The target is the Spaetzle domain-containing protein of Lymnaea stagnalis.

Target sequence: MECCPSETHYIHPRAGISRGGWLLEIYRDERTMQKFYQTACKDDVRDQPCHYIKHEYQPASRCVQRFSYVYAFVRFFNVSENFRLDYIRVKSSCSCELDLTLQDEIELH

Starting binder: PSAEDVQKAIKEAGFSEETTQKALSLLDKVKDKGDKPLSAFLKFLLAIKKVKKDNSSANIEKLKKKASSFAALMDNEVEVYDMIVDILKAEFAN

Co-folded model of the target and the binder:
């Protein structure tokens, strides 16, 4: 039983976002597909109040999609470049956050 | 812009049939995400048109920036990133 239900799948993306915010092409050929283990909040869970917490706290809670960076063999789309290793962003977990500032606003109303 | 405005822009852009169909499919993913993603998508499409007309280094760099900015607004949706690359390959890869 999870406060923020999630799904984990291997994905085989052709592109990703680097630490610098750039969209990069991920290397792929007939024999090689780079695969990644991604954990995403379920669609009806992401950004919603958390499960299994006290009702009074639920309005101040939110299930947040977390990310990590993994190495991948990548390049800019402009195909004149060689592929190189760089970090790309992947979904890594779905976790519950309580916003104390938002909790204070809810109590005032 | 509305999703209908972007749809018209795709159809009138003079892209290949392959690119047109890929862009229309991507619009289906973007249309429910609000005004910022729609605007960024349109700017990405316009940057493609500009590189096709004038393939200068400056226009290519602008295209890279517009593609990256649009991708950043799409909640790290891997399927969307793949579709962006597919559009770029359909228009420029050869």
């Amino acid at each position: 039983m999870e406060c923020c239900p999630s799904e984990t799948h291997y994905i085989h993306p052709r592109a990703g976002i680097s630490r610098g915010g750039w969209l990069l092409e991920i290397y792929r050929d007939e024999r090689t597909m780079q695969k990644f283990y991604q954990t995403a909040c379920k669609d009806d869970v992401r950004d919603q109040p958390c499960h299994y917490i006290k009702h009074e706290y639920q309005p101040a809670s939110r299930c947040v999609q977390r990310f990590s960076y993994v190495y991948a063999f990548v390049r800019f789309f402009n195909v004149s470049e060689n592929f190189r290793l760089d970090y790309i962003r992947v979904k890594s977990s779905c976790s519950c956050e309580l916003d104390l500032t938002l909790q204070d606003e809810i109590e005032l109303h | 812009p509305s999703a209908e405005d972007v749809q018209k822009a795709i159809k009138e852009a003079g892209f290949s049939e392959e690119t047109t169909q890929k862009a229309l499919s991507l619009l289906d993913k973007v249309k429910d995400k609000g005004d910022k993603p729609l605007s960024a998508f349109l700017k990405f499409l316009l940057a493609i048109k500009k590189v096709k007309k004038d393939n200068s280094s400056a226009n290519i760099e602008k295209l890279k920036k517009k593609a990256s900015s649009f991708a950043a607004l799409m909640d790290n949706e891997v399927e969307v990133y793949d579709m962006i690359v597919d559009i770029l390959k359909a228009e420029f890869a050869n």

All structures and binding outcomes here are computed estimates, and none has been measured.

## Step 1

What do S68V in the binder's helix 4 and D82Y in helix 5 do?

Prediction: Expected affinity falls sharply. In the starting binder, S68 hydrogen-bonds to the backbone of target L23, and D82 forms a hydrogen bond and salt bridge with target R14. Valine lacks the hydroxyl and tyrosine the charge, which may matter, but the variant cannot be placed reliably on the target.

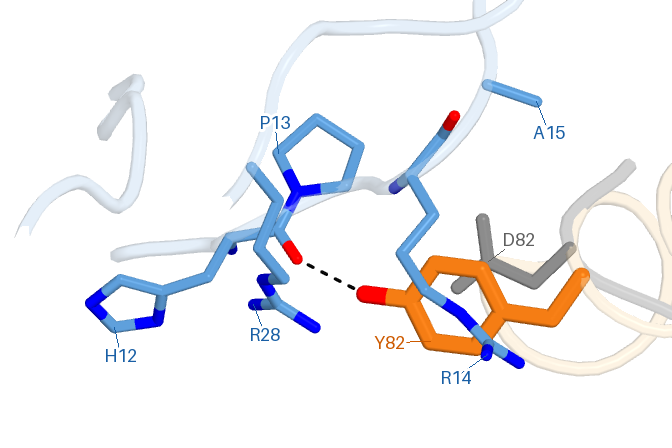
D82Y near target P13, R14 and A15, with the old side chain gray, the new one orange and target residues blue. The close-ups each come from a single predicted structure, whose polar contacts are dashed; the text goes by what most predictions agree on, which may be fewer bonds.

## Step 2

How does the starting binder respond to A72L in helix 4 and F92E in helix 5?

Prediction: The pair is predicted to boost binding, and both changes enter the parent sequence. Neither old residue had a steady target contact. L72 now rests against target I17 and G21, while E92 grazes target N78. The added hydrophobic packing may explain the gain, which comes although binder D82 loses its salt bridge.

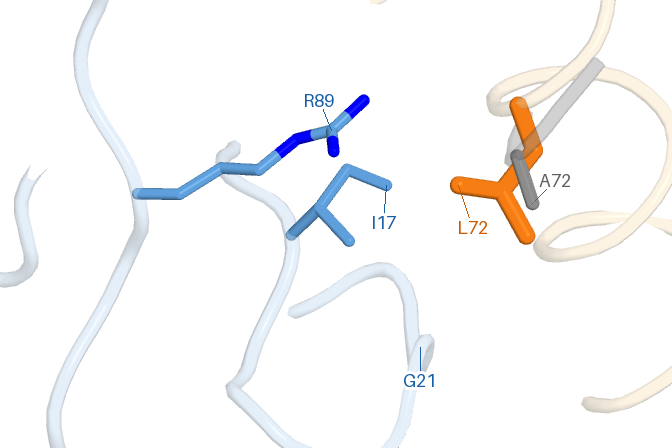
A72L beside target I17, G21 and R89.

## Step 3

What follows from I84F and D86G, both in helix 5?

Prediction: They are expected to be harmful and are dropped. F84 meets target L23 as isoleucine did, but binder Y81 loses its contact with that leucine. G86 gives up the salt bridge to target R14, and glycine may also loosen the helix.

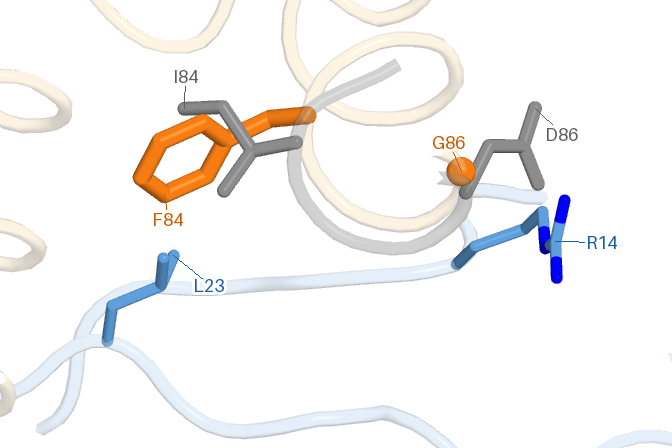
I84F and D86G with target R14 and L23.

## Step 4

What if helix 4 takes I60A and helix 5 takes E92Y?

Prediction: Computed affinity holds about level, so the parent sequence stays. A60 loses a faint touch on target N78 and V79, while Y92 settles against N78. Binder D75 gains a salt bridge to target K91, and binder N76 a hydrogen bond to target R89's backbone, without net benefit.

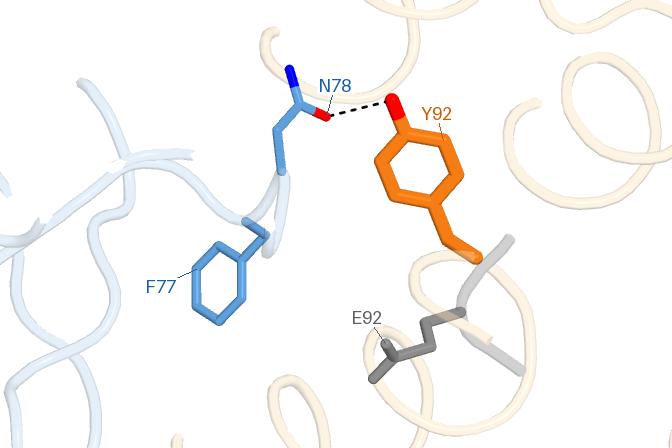
E92Y next to target F77 and N78.

## Step 5

How do the helix 4 neighbours K64E and K65V fare?

Prediction: They diminish modelled binding and are discarded. Position 64 still lies against target W22 and F76, and position 65 against W22, so the contacts do not explain the loss. Long, positive lysines may suit these aromatic rings better.

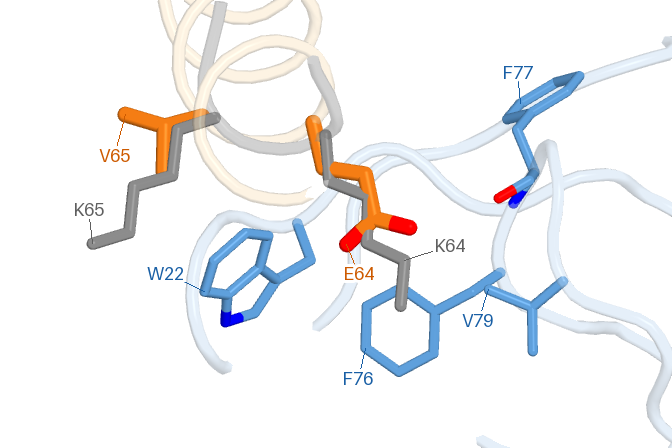
K64E and K65V by target W22 and F76.

## Step 6

What is the effect of S68A with A71V in helix 4?

Prediction: Expected affinity falls, and neither change is kept. A68 touches target I17 and W22 but cannot make serine's hydrogen bond to the target backbone. Position 71 shifts from target L23 to I17. New contacts from binder E61, K64 and A67 apparently fail to compensate.

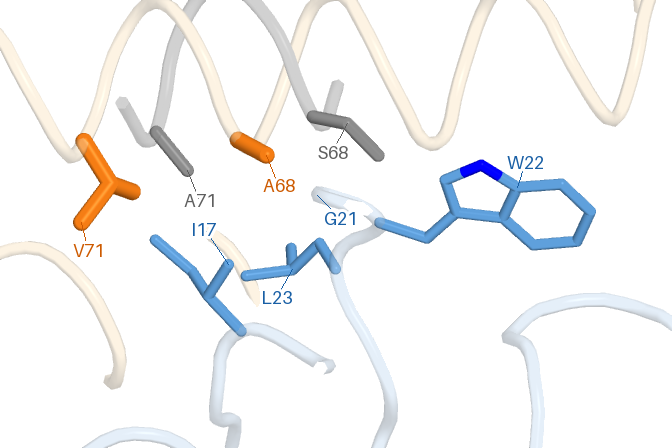
S68A and A71V among target I17, W22 and L23.

## Step 7

What happens with N76D in a binder loop and Y81L in helix 5?

Prediction: The combination is predicted to be very harmful, and is rejected. In the parent sequence, N76 leans on target F67 and Y81 covers target A15, I17 and L23. Leucine may be unable to replace that broad ring, though no dependable model of the new complex emerges.

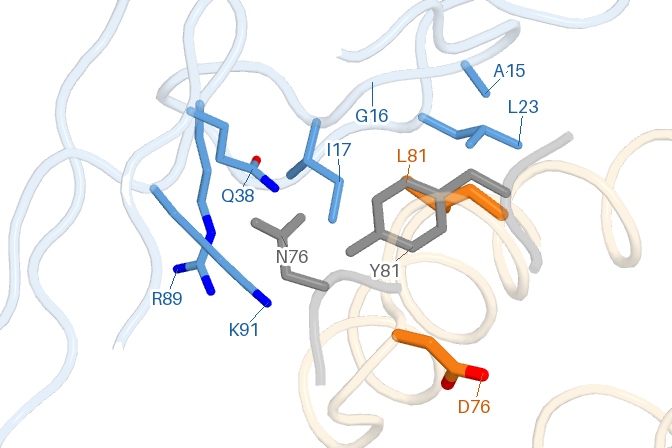
Y81L and N76D with target A15, I17, L23, R89 and K91.

## Step 8

Where do S68L in helix 4 and D82F in helix 5 lead?

Prediction: Computed affinity falls steeply, leaving the parent sequence in place. The bound arrangement is again uncertain. As in step 1, larger side chains replace residues that hydrogen-bond to the backbone of target L23 and R14. Crowding is plausible, but either position could be responsible.

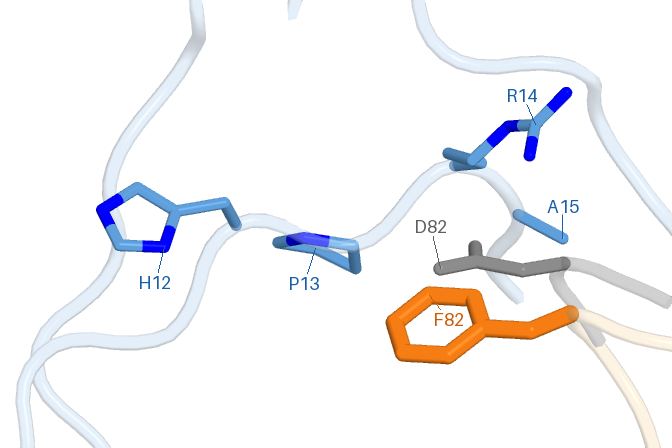
D82F near target H12, P13, R14 and A15.

## Step 9

What comes of two arginines in helix 5, I84R and E92R?

Prediction: They are expected to diminish binding greatly and are set aside. R84 only brushes target L23, where isoleucine packed, and binder Y81 and N76 lose their packing against target L23 and F67, respectively. R92 reaches target V79 but sits near the positive target R75. Lost hydrophobic contact and repulsion probably outweigh a new salt bridge from binder D75 to target R89.

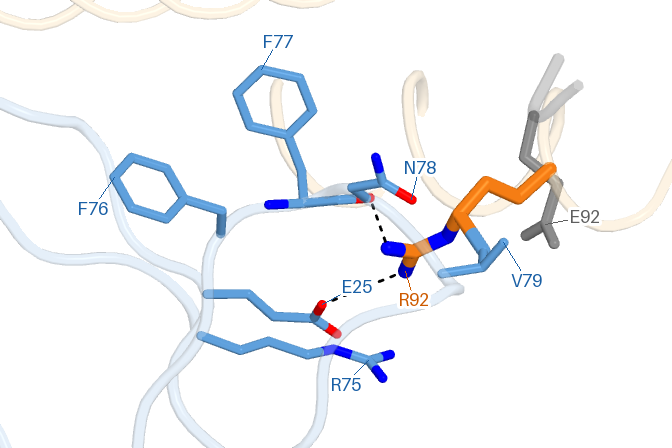
E92R alongside target R75, N78 and V79.

## Step 10

How do the smaller side chains of D82A and L88V work in helix 5?

Prediction: Modelled affinity rises, and the parent sequence adopts both. A82 still touches target R14 without the hydrogen bond, so that bond appears dispensable. V88 keeps leucine's contact with target F77. The gain may come from helix 4, where binder I60 and K64 now engage target N78, and binder A67 meets target F77.

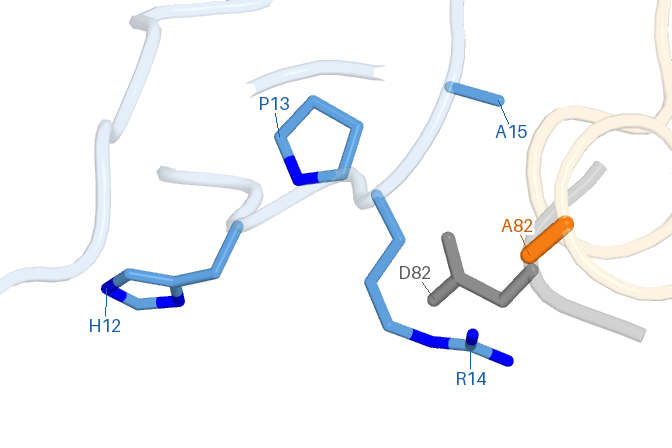
D82A beside target P13, R14 and A15.

## Step 11

What about K64Q in helix 4 with E77D in the binder's loop?

Prediction: The changes are predicted to be helpful and are carried forward. Q64 stays against target W22, F76 and N78, loses target V79, and adds a hydrogen bond to N78, a likely contributor. Binder position 77 has no steady contact before or after, but neighbouring N76 gains a hydrogen bond to target R89, so an indirect effect is possible.

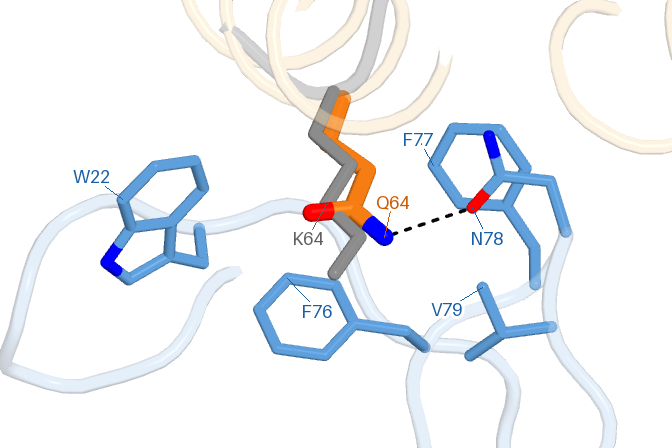
K64Q among target W22, F76 and N78.

## Step 12

What results when helix 5 receives Y81D and I84H?

Prediction: Expected affinity falls far below that of the parent sequence, which is retained. D81 keeps target A15 and L23 but loses G16 and I17, while H84 still meets L23. Binder N76 also loses its bond to target R89. Charged or polar groups probably suit this nonpolar patch poorly.

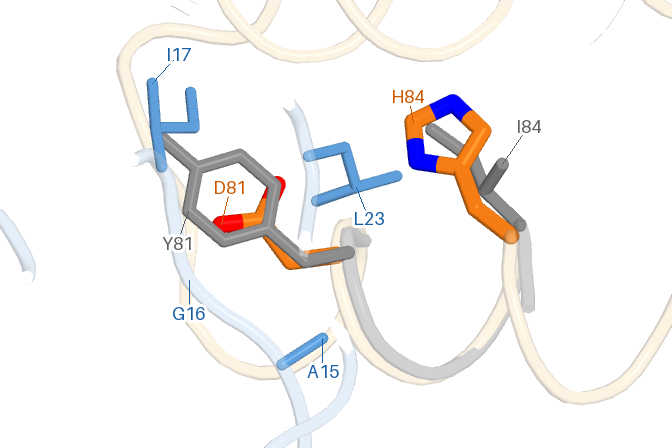
Y81D and I84H with target A15, G16, I17 and L23.

## Step 13

How does the binder take K65L in helix 4 and D75Q in the following loop?

Prediction: The pair is predicted to be harmless, but is not adopted. L65 lies against target W22 as lysine did, suggesting that charge is unnecessary there. Q75 gives up only a marginal contact with target K91.

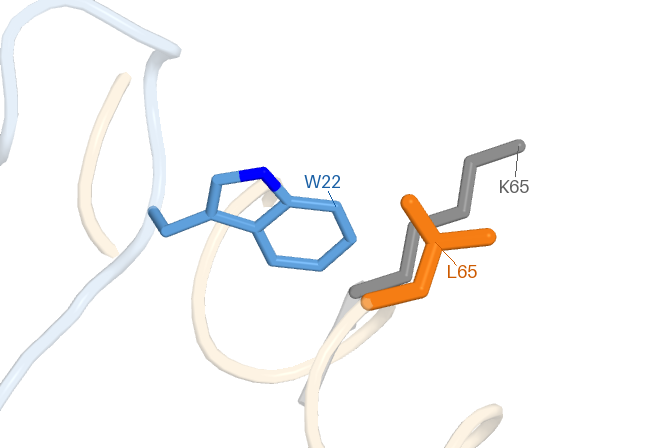
K65L next to target W22.

## Step 14

What do I60L in helix 4 and V88Y in helix 5 bring?

Prediction: Modelled binding is about the same, and the parent sequence stands. Position 60 bonds to target N78 through its backbone, which leucine preserves. Y88 keeps target F77 and adds N78, and binder L63 reaches both, yet the extra packing yields no clear advantage.

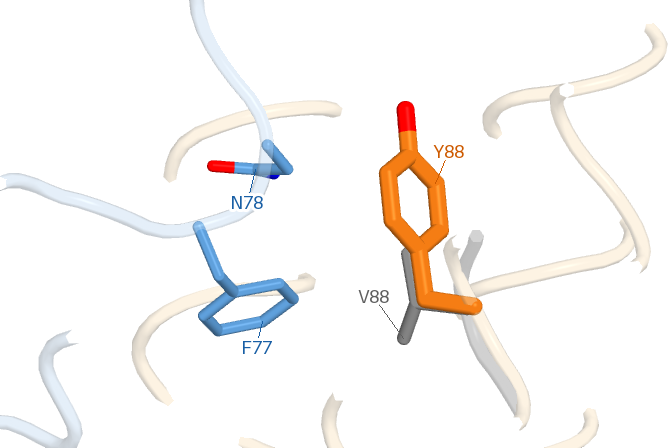
V88Y by target F77 and N78.

## Step 15

What if I60L is paired with L72H, also in helix 4?

Prediction: Computed affinity hardly moves, so neither change is kept. L60 retains the backbone bond and adds target V79. L72 only skims the target in the current parent sequence, whereas H72 rests on target I17 and hydrogen-bonds to target G21's backbone. The cost of taking histidine out of water may offset that bond.

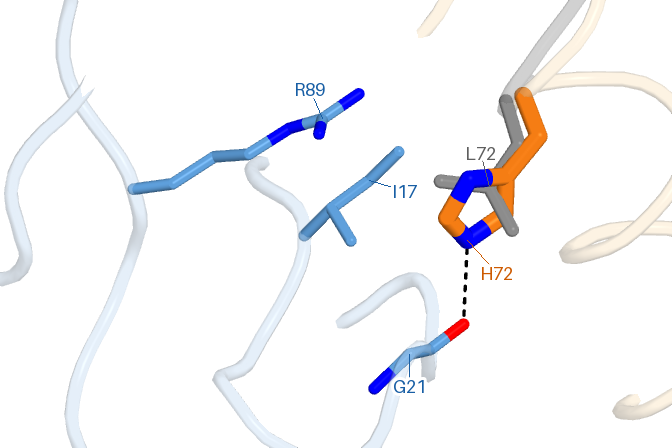
L72H near target I17, G21 and R89.

## Step 16

How do A71G in helix 4 and E92I in helix 5 turn out?

Prediction: They are expected to diminish binding and are left out. Without alanine's methyl group, position 71 loses target L23 and merely grazes I17. I92 loses a light touch on target N78. Binder N76 trades its hydrogen bond with target R89 for one to that residue's backbone. Lost packing and a more flexible helix may explain the decline.

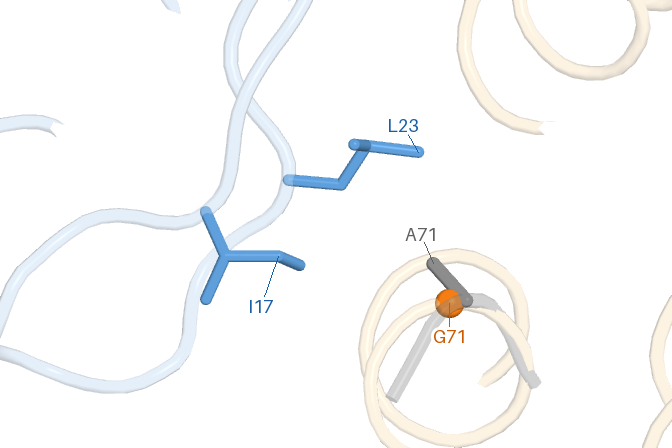
A71G with target I17 and L23.

## What the target wants

The best design comes from step 11. It carries K64Q, A72L, E77D, D82A, L88V and F92E, and is predicted to bind far better than the start, with a confidently modelled interface.

Final binder: PSAEDVQKAIKEAGFSEETTQKALSLLDKVKDKGDKPLSAFLKFLLAIKKVKKDNSSANIEKLQKKASSFALLMDNDVEVYAMIVDIVKAEEAN

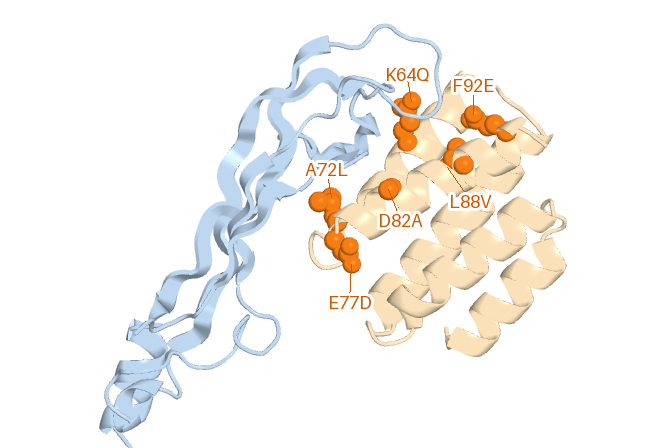
The final complex, with the target pale blue, the binder pale orange and side chains that differ from the start as orange spheres.

The predictions favor nonpolar cover for the target's A15, G16, I17 and L23 patch, supplied by an aromatic Y81, an aliphatic I84 and a small A71 on the binder. Binder S68 adds a compact hydrogen-bonding group for the target backbone. Around target W22 and F76 to N78, they favor an amide at binder position 64, lysine or leucine at 65, and packing from A67, V85 and V88. In the favored design, binder A82 and acidic D86 meet target R14, binder K89 pairs with target E25, and binder N76 engages target F67, R89 and K91.

The predictions disfavor bulky residues at binder positions 68 and 82 together, loss of the ring at 81, polar or charged residues at 84, glycine at 71 or 86, and arginine at 92 near target R75. Since every change was made with a partner, these single-position preferences remain inferences.